Engineering a Nanobody Against a Mite LC3C-like Protein

The target was the microtubule-associated proteins 1A/1B light chain 3C-like protein of Pyroglyphidae, a member of the ATG8 family of autophagy proteins. The site was an exposed strand edge, flanked by hydrophobic side chains and ringed by lysines and arginines.

Target sequence: MPFNITFLRKNRQENEKTFKQRKSFAMRREEVLGIRAKFPNKIPIIVERSTKERYLPRLDKTKFLVPQELTMGRFMTVIRNRMNLNGRQSLHFMINNQTIVVEMSRTMNEIYKEHKDKDGFLYITYSSQENFG

Starting nanobody (121 residues, numbered sequentially rather than by an antibody scheme): QVQLVESGGGSVQAGGSLRLSCAASGYTSSISLMAWFRQAPGKGDERVAVIDTSSGSTNYADSVKGRFTISQDNAKNTVYLQMNSLKPEDTALYYCASLSRLGYEPDELNWGQGTQVTVSS

All structures and outcomes described here were computed, not measured by experiment.

In the starting model, the binder's CDR3 loop ran along the strand. Its Asp107 made backbone hydrogen bonds with target Lys63 and Leu65, and its Leu109 paired similarly with Leu65. The binder's framework rested against the helix bearing target Arg74 and Val78. Each variant was made from, and compared with, the best design so far, called the template.

The first variant had valine in place of Leu109, and the predicted verdict was an impaired binder. Leucine had lain against target Val66 and Val78, whereas the variant could not be placed reliably. The shorter side chain may have fitted less well in this version of the loop.

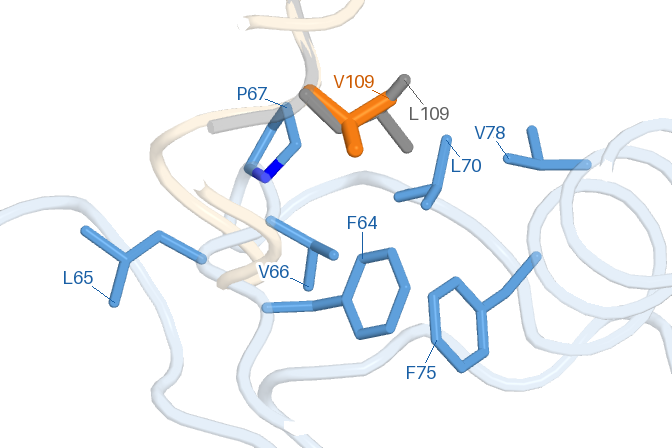
Valine in place of Leu109, overlaid on the template's pose near target Val66 and Val78, with the old side chain gray, the new one orange and target residues blue. In every panel, a dashed line is a polar contact in that particular model; a bond that most other predictions lack is treated as absent in the text.

With leucine in place of Asp107, the predicted hold on the target was looser. Aspartate had formed salt bridges with target Lys61 and Arg82, which an uncharged side chain cannot supply, and no dependable pose emerged.

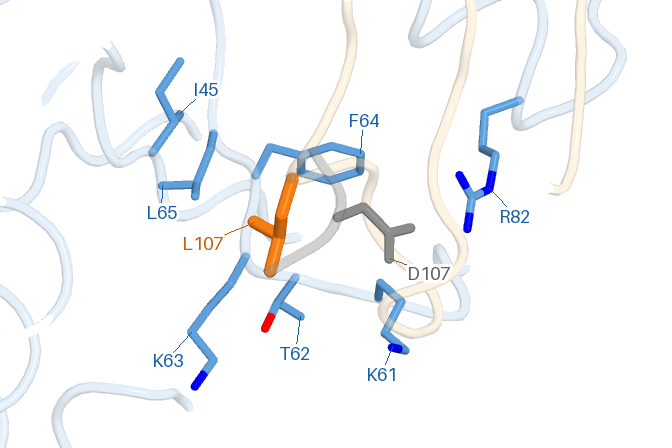
Leucine in place of Asp107, overlaid on the template's pose near target Lys61, Phe64 and Arg82.

Valine in place of Asp107 was a setback for predicted binding. Again the pose was uncertain, suggesting that the starting loop relied on an acid here.

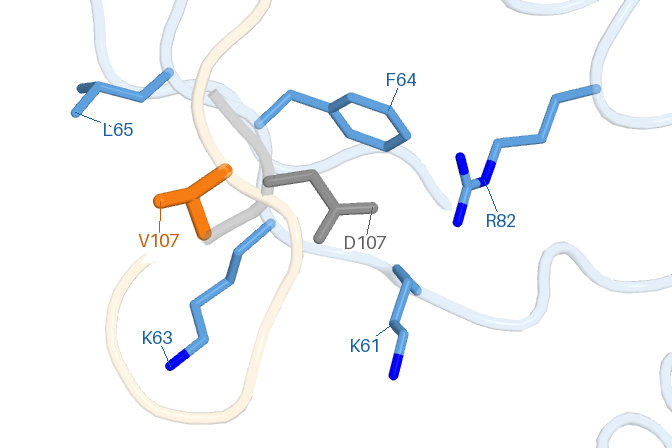
Valine in place of Asp107, with target Lys61, Phe64 and Arg82.

The next variant had proline in place of Arg101, lysine in place of Leu102, arginine in place of Gly103 and tyrosine in place of Glu108. The computed verdict was an impaired binder, with no reliable pose. Losing the salt bridge from Glu108 to target Lys42 and bringing new basic groups toward a basic site were plausible causes, but no mutation was isolated.

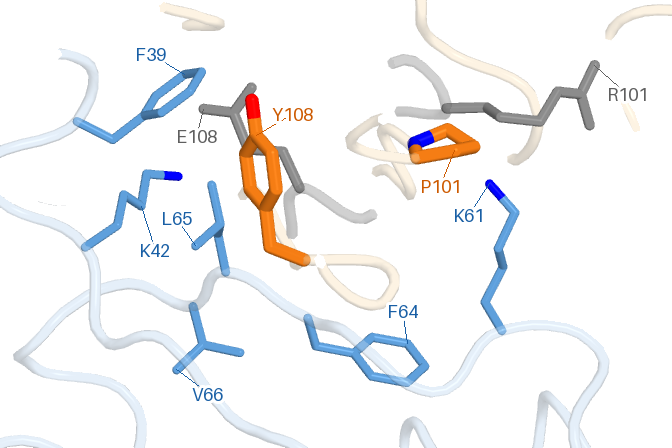
Tyrosine in place of Glu108 and proline in place of Arg101, overlaid on the template's pose near target Phe39, Lys42 and Lys61.

With proline in place of Arg101, isoleucine in place of Pro106, phenylalanine in place of Asp107 and threonine in place of Leu109, the modelled hold was looser. The complex was poorly defined, perhaps because the loop had lost the acid at 107 and now offered a polar hydroxyl to target Val66 and Val78.

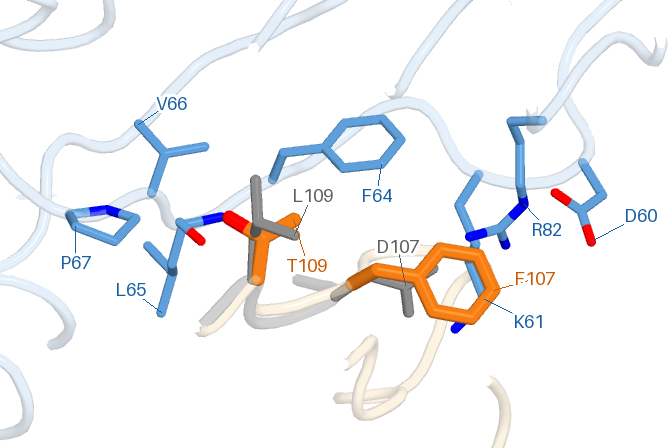
Threonine in place of Leu109 and phenylalanine in place of Asp107, overlaid on the template's pose near target Phe64, Val66 and Arg82.

Introduced together, leucine in place of Arg101, aspartate in place of Pro106, lysine in place of Asp107 and phenylalanine in place of Leu109 set predicted binding back. No trustworthy pose resulted. Aspartate probably suited target Ile35 and Leu65 less well than proline had, and lysine may have been repelled by target Lys61 and Arg82.

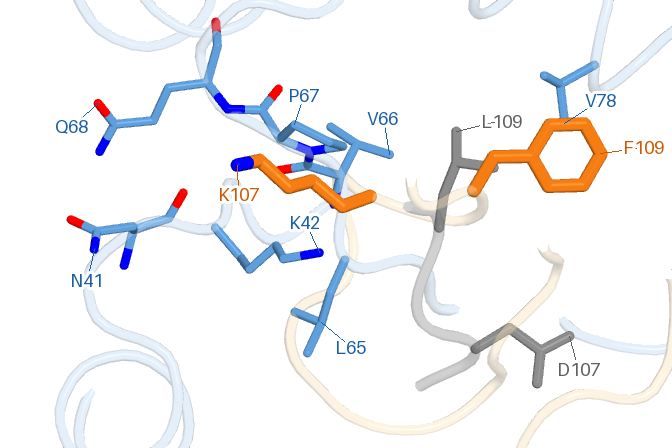
Phenylalanine in place of Leu109 and lysine in place of Asp107, overlaid on the template's pose with target Leu65, Val66 and Val78.

For glutamate in place of Asp107, the predicted verdict was a greatly improved binder, and this variant became the template. Glutamate kept the backbone pairing, the contact with target Phe64 and the salt bridge to target Arg82. It lost the bridge to target Lys61 and approached the like-charged target Asp60, while binder Glu105 exchanged target Lys38 for Lys63. The extra methylene may have eased the geometry, but the contacts did not explain so large a gain.

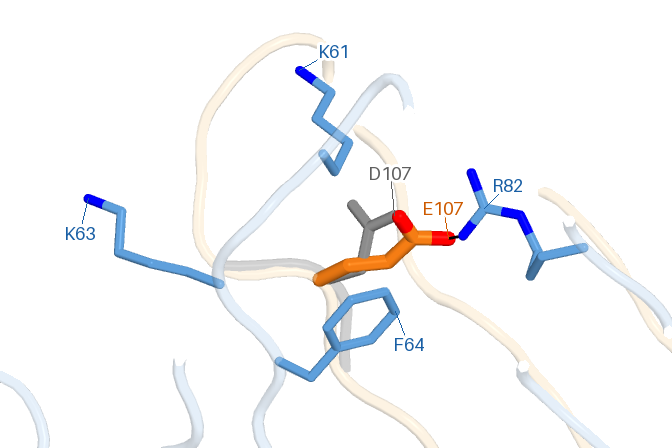
Glutamate in place of Asp107, with target Lys61, Phe64 and Arg82.

With histidine in place of Glu105, the predicted hold was far looser than the new template's. The binder no longer had a well-defined position. Histidine, being mostly neutral, presumably could not replace the salt bridge to target Lys63.

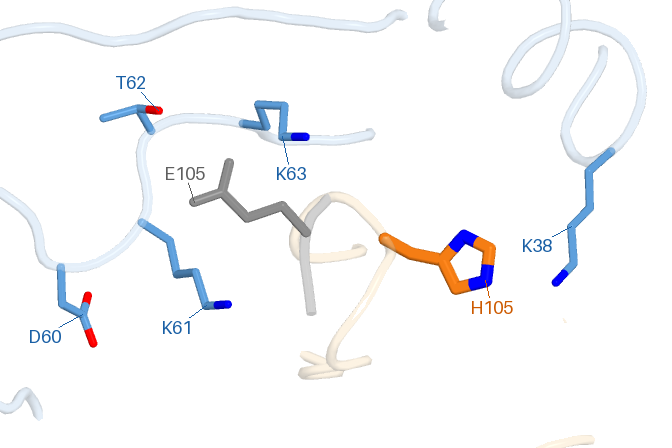
Histidine in place of Glu105, with target Lys38, Lys61 and Lys63.

Serine in place of Gly103, glycine in place of Glu105, isoleucine in place of Pro106 and tryptophan in place of Glu107 were jointly a large setback for computed binding. The acids that had paired with target Lys63 and Arg82 were both gone, a likely reason why no convincing pose was found.

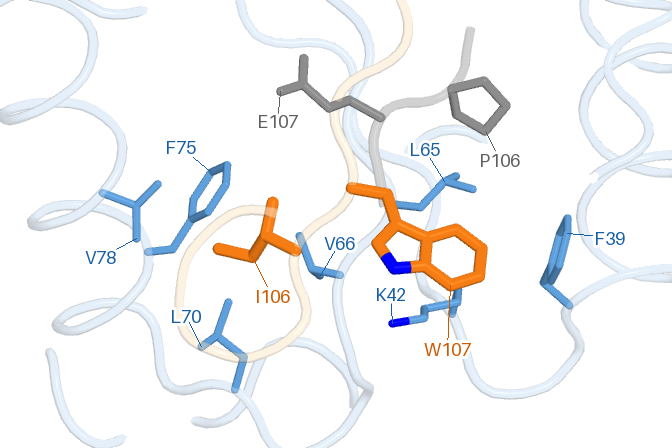
Tryptophan in place of Glu107 and isoleucine in place of Pro106, with target Phe39, Leu65 and Val66.

Glutamine in place of Arg101, with phenylalanine in place of Leu109, gave a binder predicted to be severely impaired. In this template Arg101 had formed a salt bridge with target Asp60. Its loss could have been responsible, as could an aromatic ring crowding target Val66 and Val78, but the pose was too uncertain to tell.

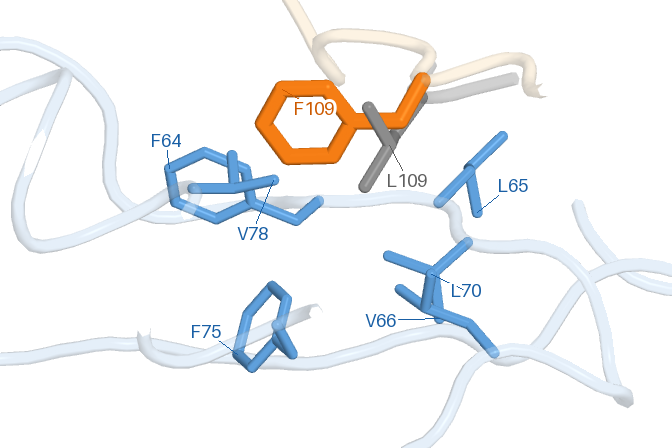
Phenylalanine in place of Leu109, with target Val66, Phe75 and Val78.

With aspartate in place of Arg101, glutamate in place of Gly103, threonine in place of Glu108 and methionine in place of Leu109, the expected hold was far looser. The variant, which lacked a reliable pose, reversed the charge facing target Asp60 and removed the acid facing target Lys42. Adding acids elsewhere apparently did not compensate, even at a basic site.

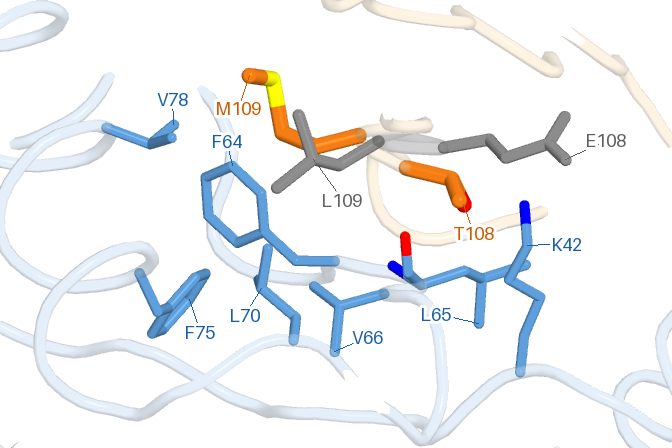
Methionine in place of Leu109 and threonine in place of Glu108, overlaid on the template's pose near target Lys42, Val66 and Val78.

Isoleucine in place of Pro106, with valine in place of Leu109, improved predicted binding, and both mutations were carried forward. Isoleucine kept proline's contacts with target Lys63 and Leu65 and also reached Ile35. Valine retained target Val66 and Val78, adding contact with Pro67 and a backbone hydrogen bond to Lys42. The gain came despite binder Glu105 nearing target Glu31. Since valine alone had hurt the starting design, its effect seemed to depend on its neighbours.

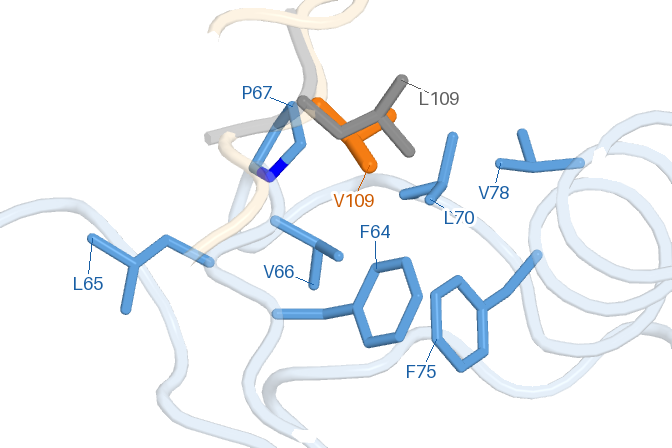
Valine in place of Leu109, with target Val66, Pro67 and Val78.

For asparagine in place of Leu102 and leucine in place of Glu107, the computed verdict was a greatly impaired binder. Asparagine still touched target Phe39, and leucine preserved the backbone pairing. However, the salt bridge to target Arg82 gave way to simple packing and the binder shifted, either of which may have been costly.

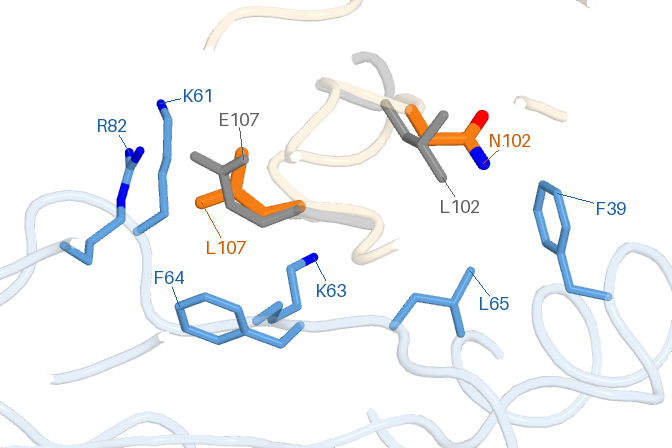
Leucine in place of Glu107 and asparagine in place of Leu102, with target Phe39, Phe64 and Arg82.

Another variant combined asparagine in place of Leu102 and leucine in place of Glu107 with arginine in place of Ile31 and threonine in place of Tyr104. Its predicted hold was firmer, and it became the template. Leu107 lay against target Lys61 and Phe64 without placing a negative charge near Asp60, and binder Leu99 now met target Arg82. Binder Glu105 was no longer close to target Glu31, although binder Gln39 lost its hydrogen bond to target Arg74.

Only Arg31, in CDR1, and Thr104 distinguished this binder from the preceding one, yet the former made no steady target contact and the latter merely grazed target Lys61. One or both presumably acted indirectly, perhaps through the shape of the loop.

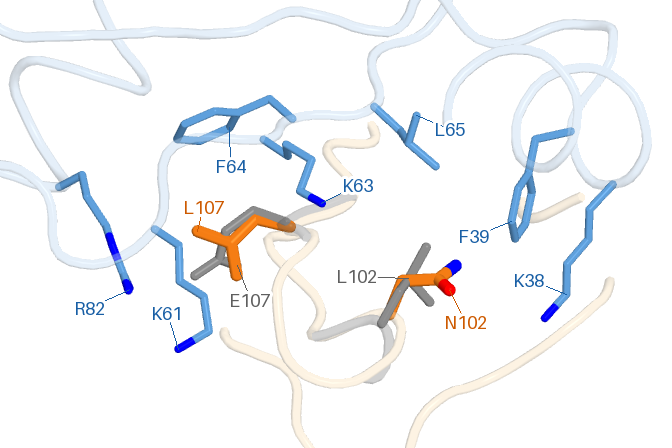
Leucine in place of Glu107 and asparagine in place of Leu102, with target Phe39, Lys61, Phe64 and Arg82.

Threonine in place of Val109 was a large setback for predicted binding. The backbone hydrogen bonds and contact with target Val66 survived, but contact with target Val78 did not. Threonine has nearly valine's shape, with a hydroxyl for one methyl, so polarity in a hydrophobic patch was the likely cause.

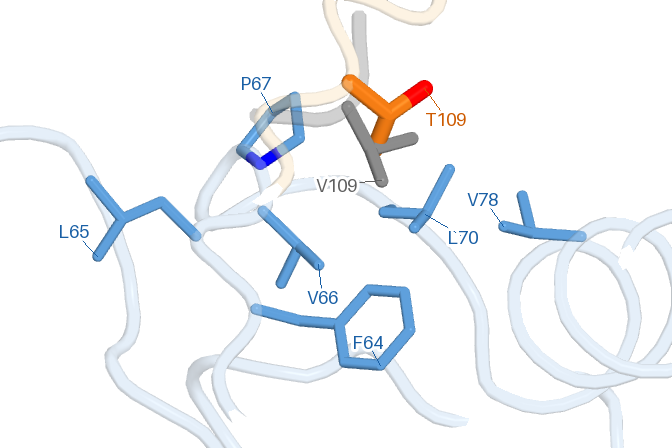
Threonine in place of Val109, with target Val66, Leu70 and Val78.

Leucine in place of Asn102, a reversion, gave a binder predicted to be severely impaired. Both side chains touched target Phe39, so that contact did not explain the difference. The pose moved, suggesting that asparagine helped to seat this version of the loop.

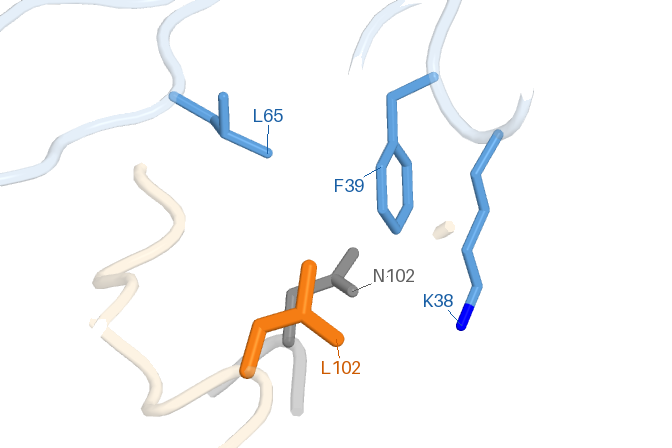
Leucine in place of Asn102, with target Lys38, Phe39 and Leu65.

With isoleucine in place of Leu107 and alanine in place of Val109, the modelled hold was far looser, and no dependable pose remained. Alanine was probably too small to span target Val66 and Val78, although isoleucine's different branching beside target Phe64 may have contributed.

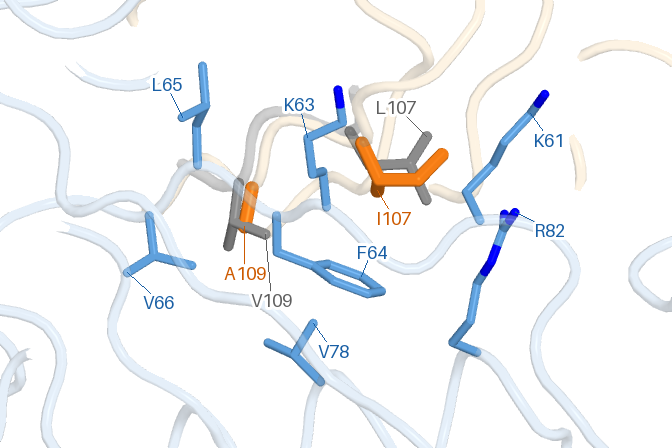
Isoleucine in place of Leu107 and alanine in place of Val109, with target Phe64, Val66 and Val78.

The best design overall carried Arg31, Asn102, Thr104, Ile106, Leu107 and Val109. Its interface was modelled with confidence, and it was predicted to bind far better than the starting nanobody.

Final sequence: QVQLVESGGGSVQAGGSLRLSCAASGYTSSRSLMAWFRQAPGKGDERVAVIDTSSGSTNYADSVKGRFTISQDNAKNTVYLQMNSLKPEDTALYYCASLSRNGTEILEVNWGQGTQVTVSS

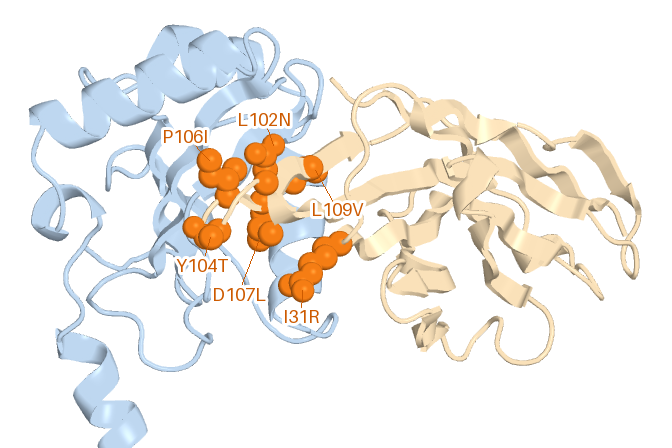
The final complex, with the target pale blue, the binder pale orange and the side chains that differ from the start as orange spheres.

The predictions favored a CDR3 whose backbone at positions 107 and 109 paired with target Lys63 and Leu65. Along that strand they favored aliphatic side chains, with isoleucine at 106 against target Ile35 and Leu65, together with valine at 109 against target Val66 and Val78. Glutamates at 105 and 108 answered target Lys63 and Lys42. Position 107 did well as a glutamate reaching target Arg82, and accepted leucine only in the company of binder Asn102 and the Arg31 and Thr104 pair. Framework residues Phe37, Asp45, Arg47, Tyr95 and Trp111, never varied, covered the neighbouring target helix. The predictions argued against removing the acid at 105 or making 109 polar and, less certainly because the mutations came in groups, against losing the acid at 108, a basic or aromatic residue at 107, and a very small or aromatic one at 109.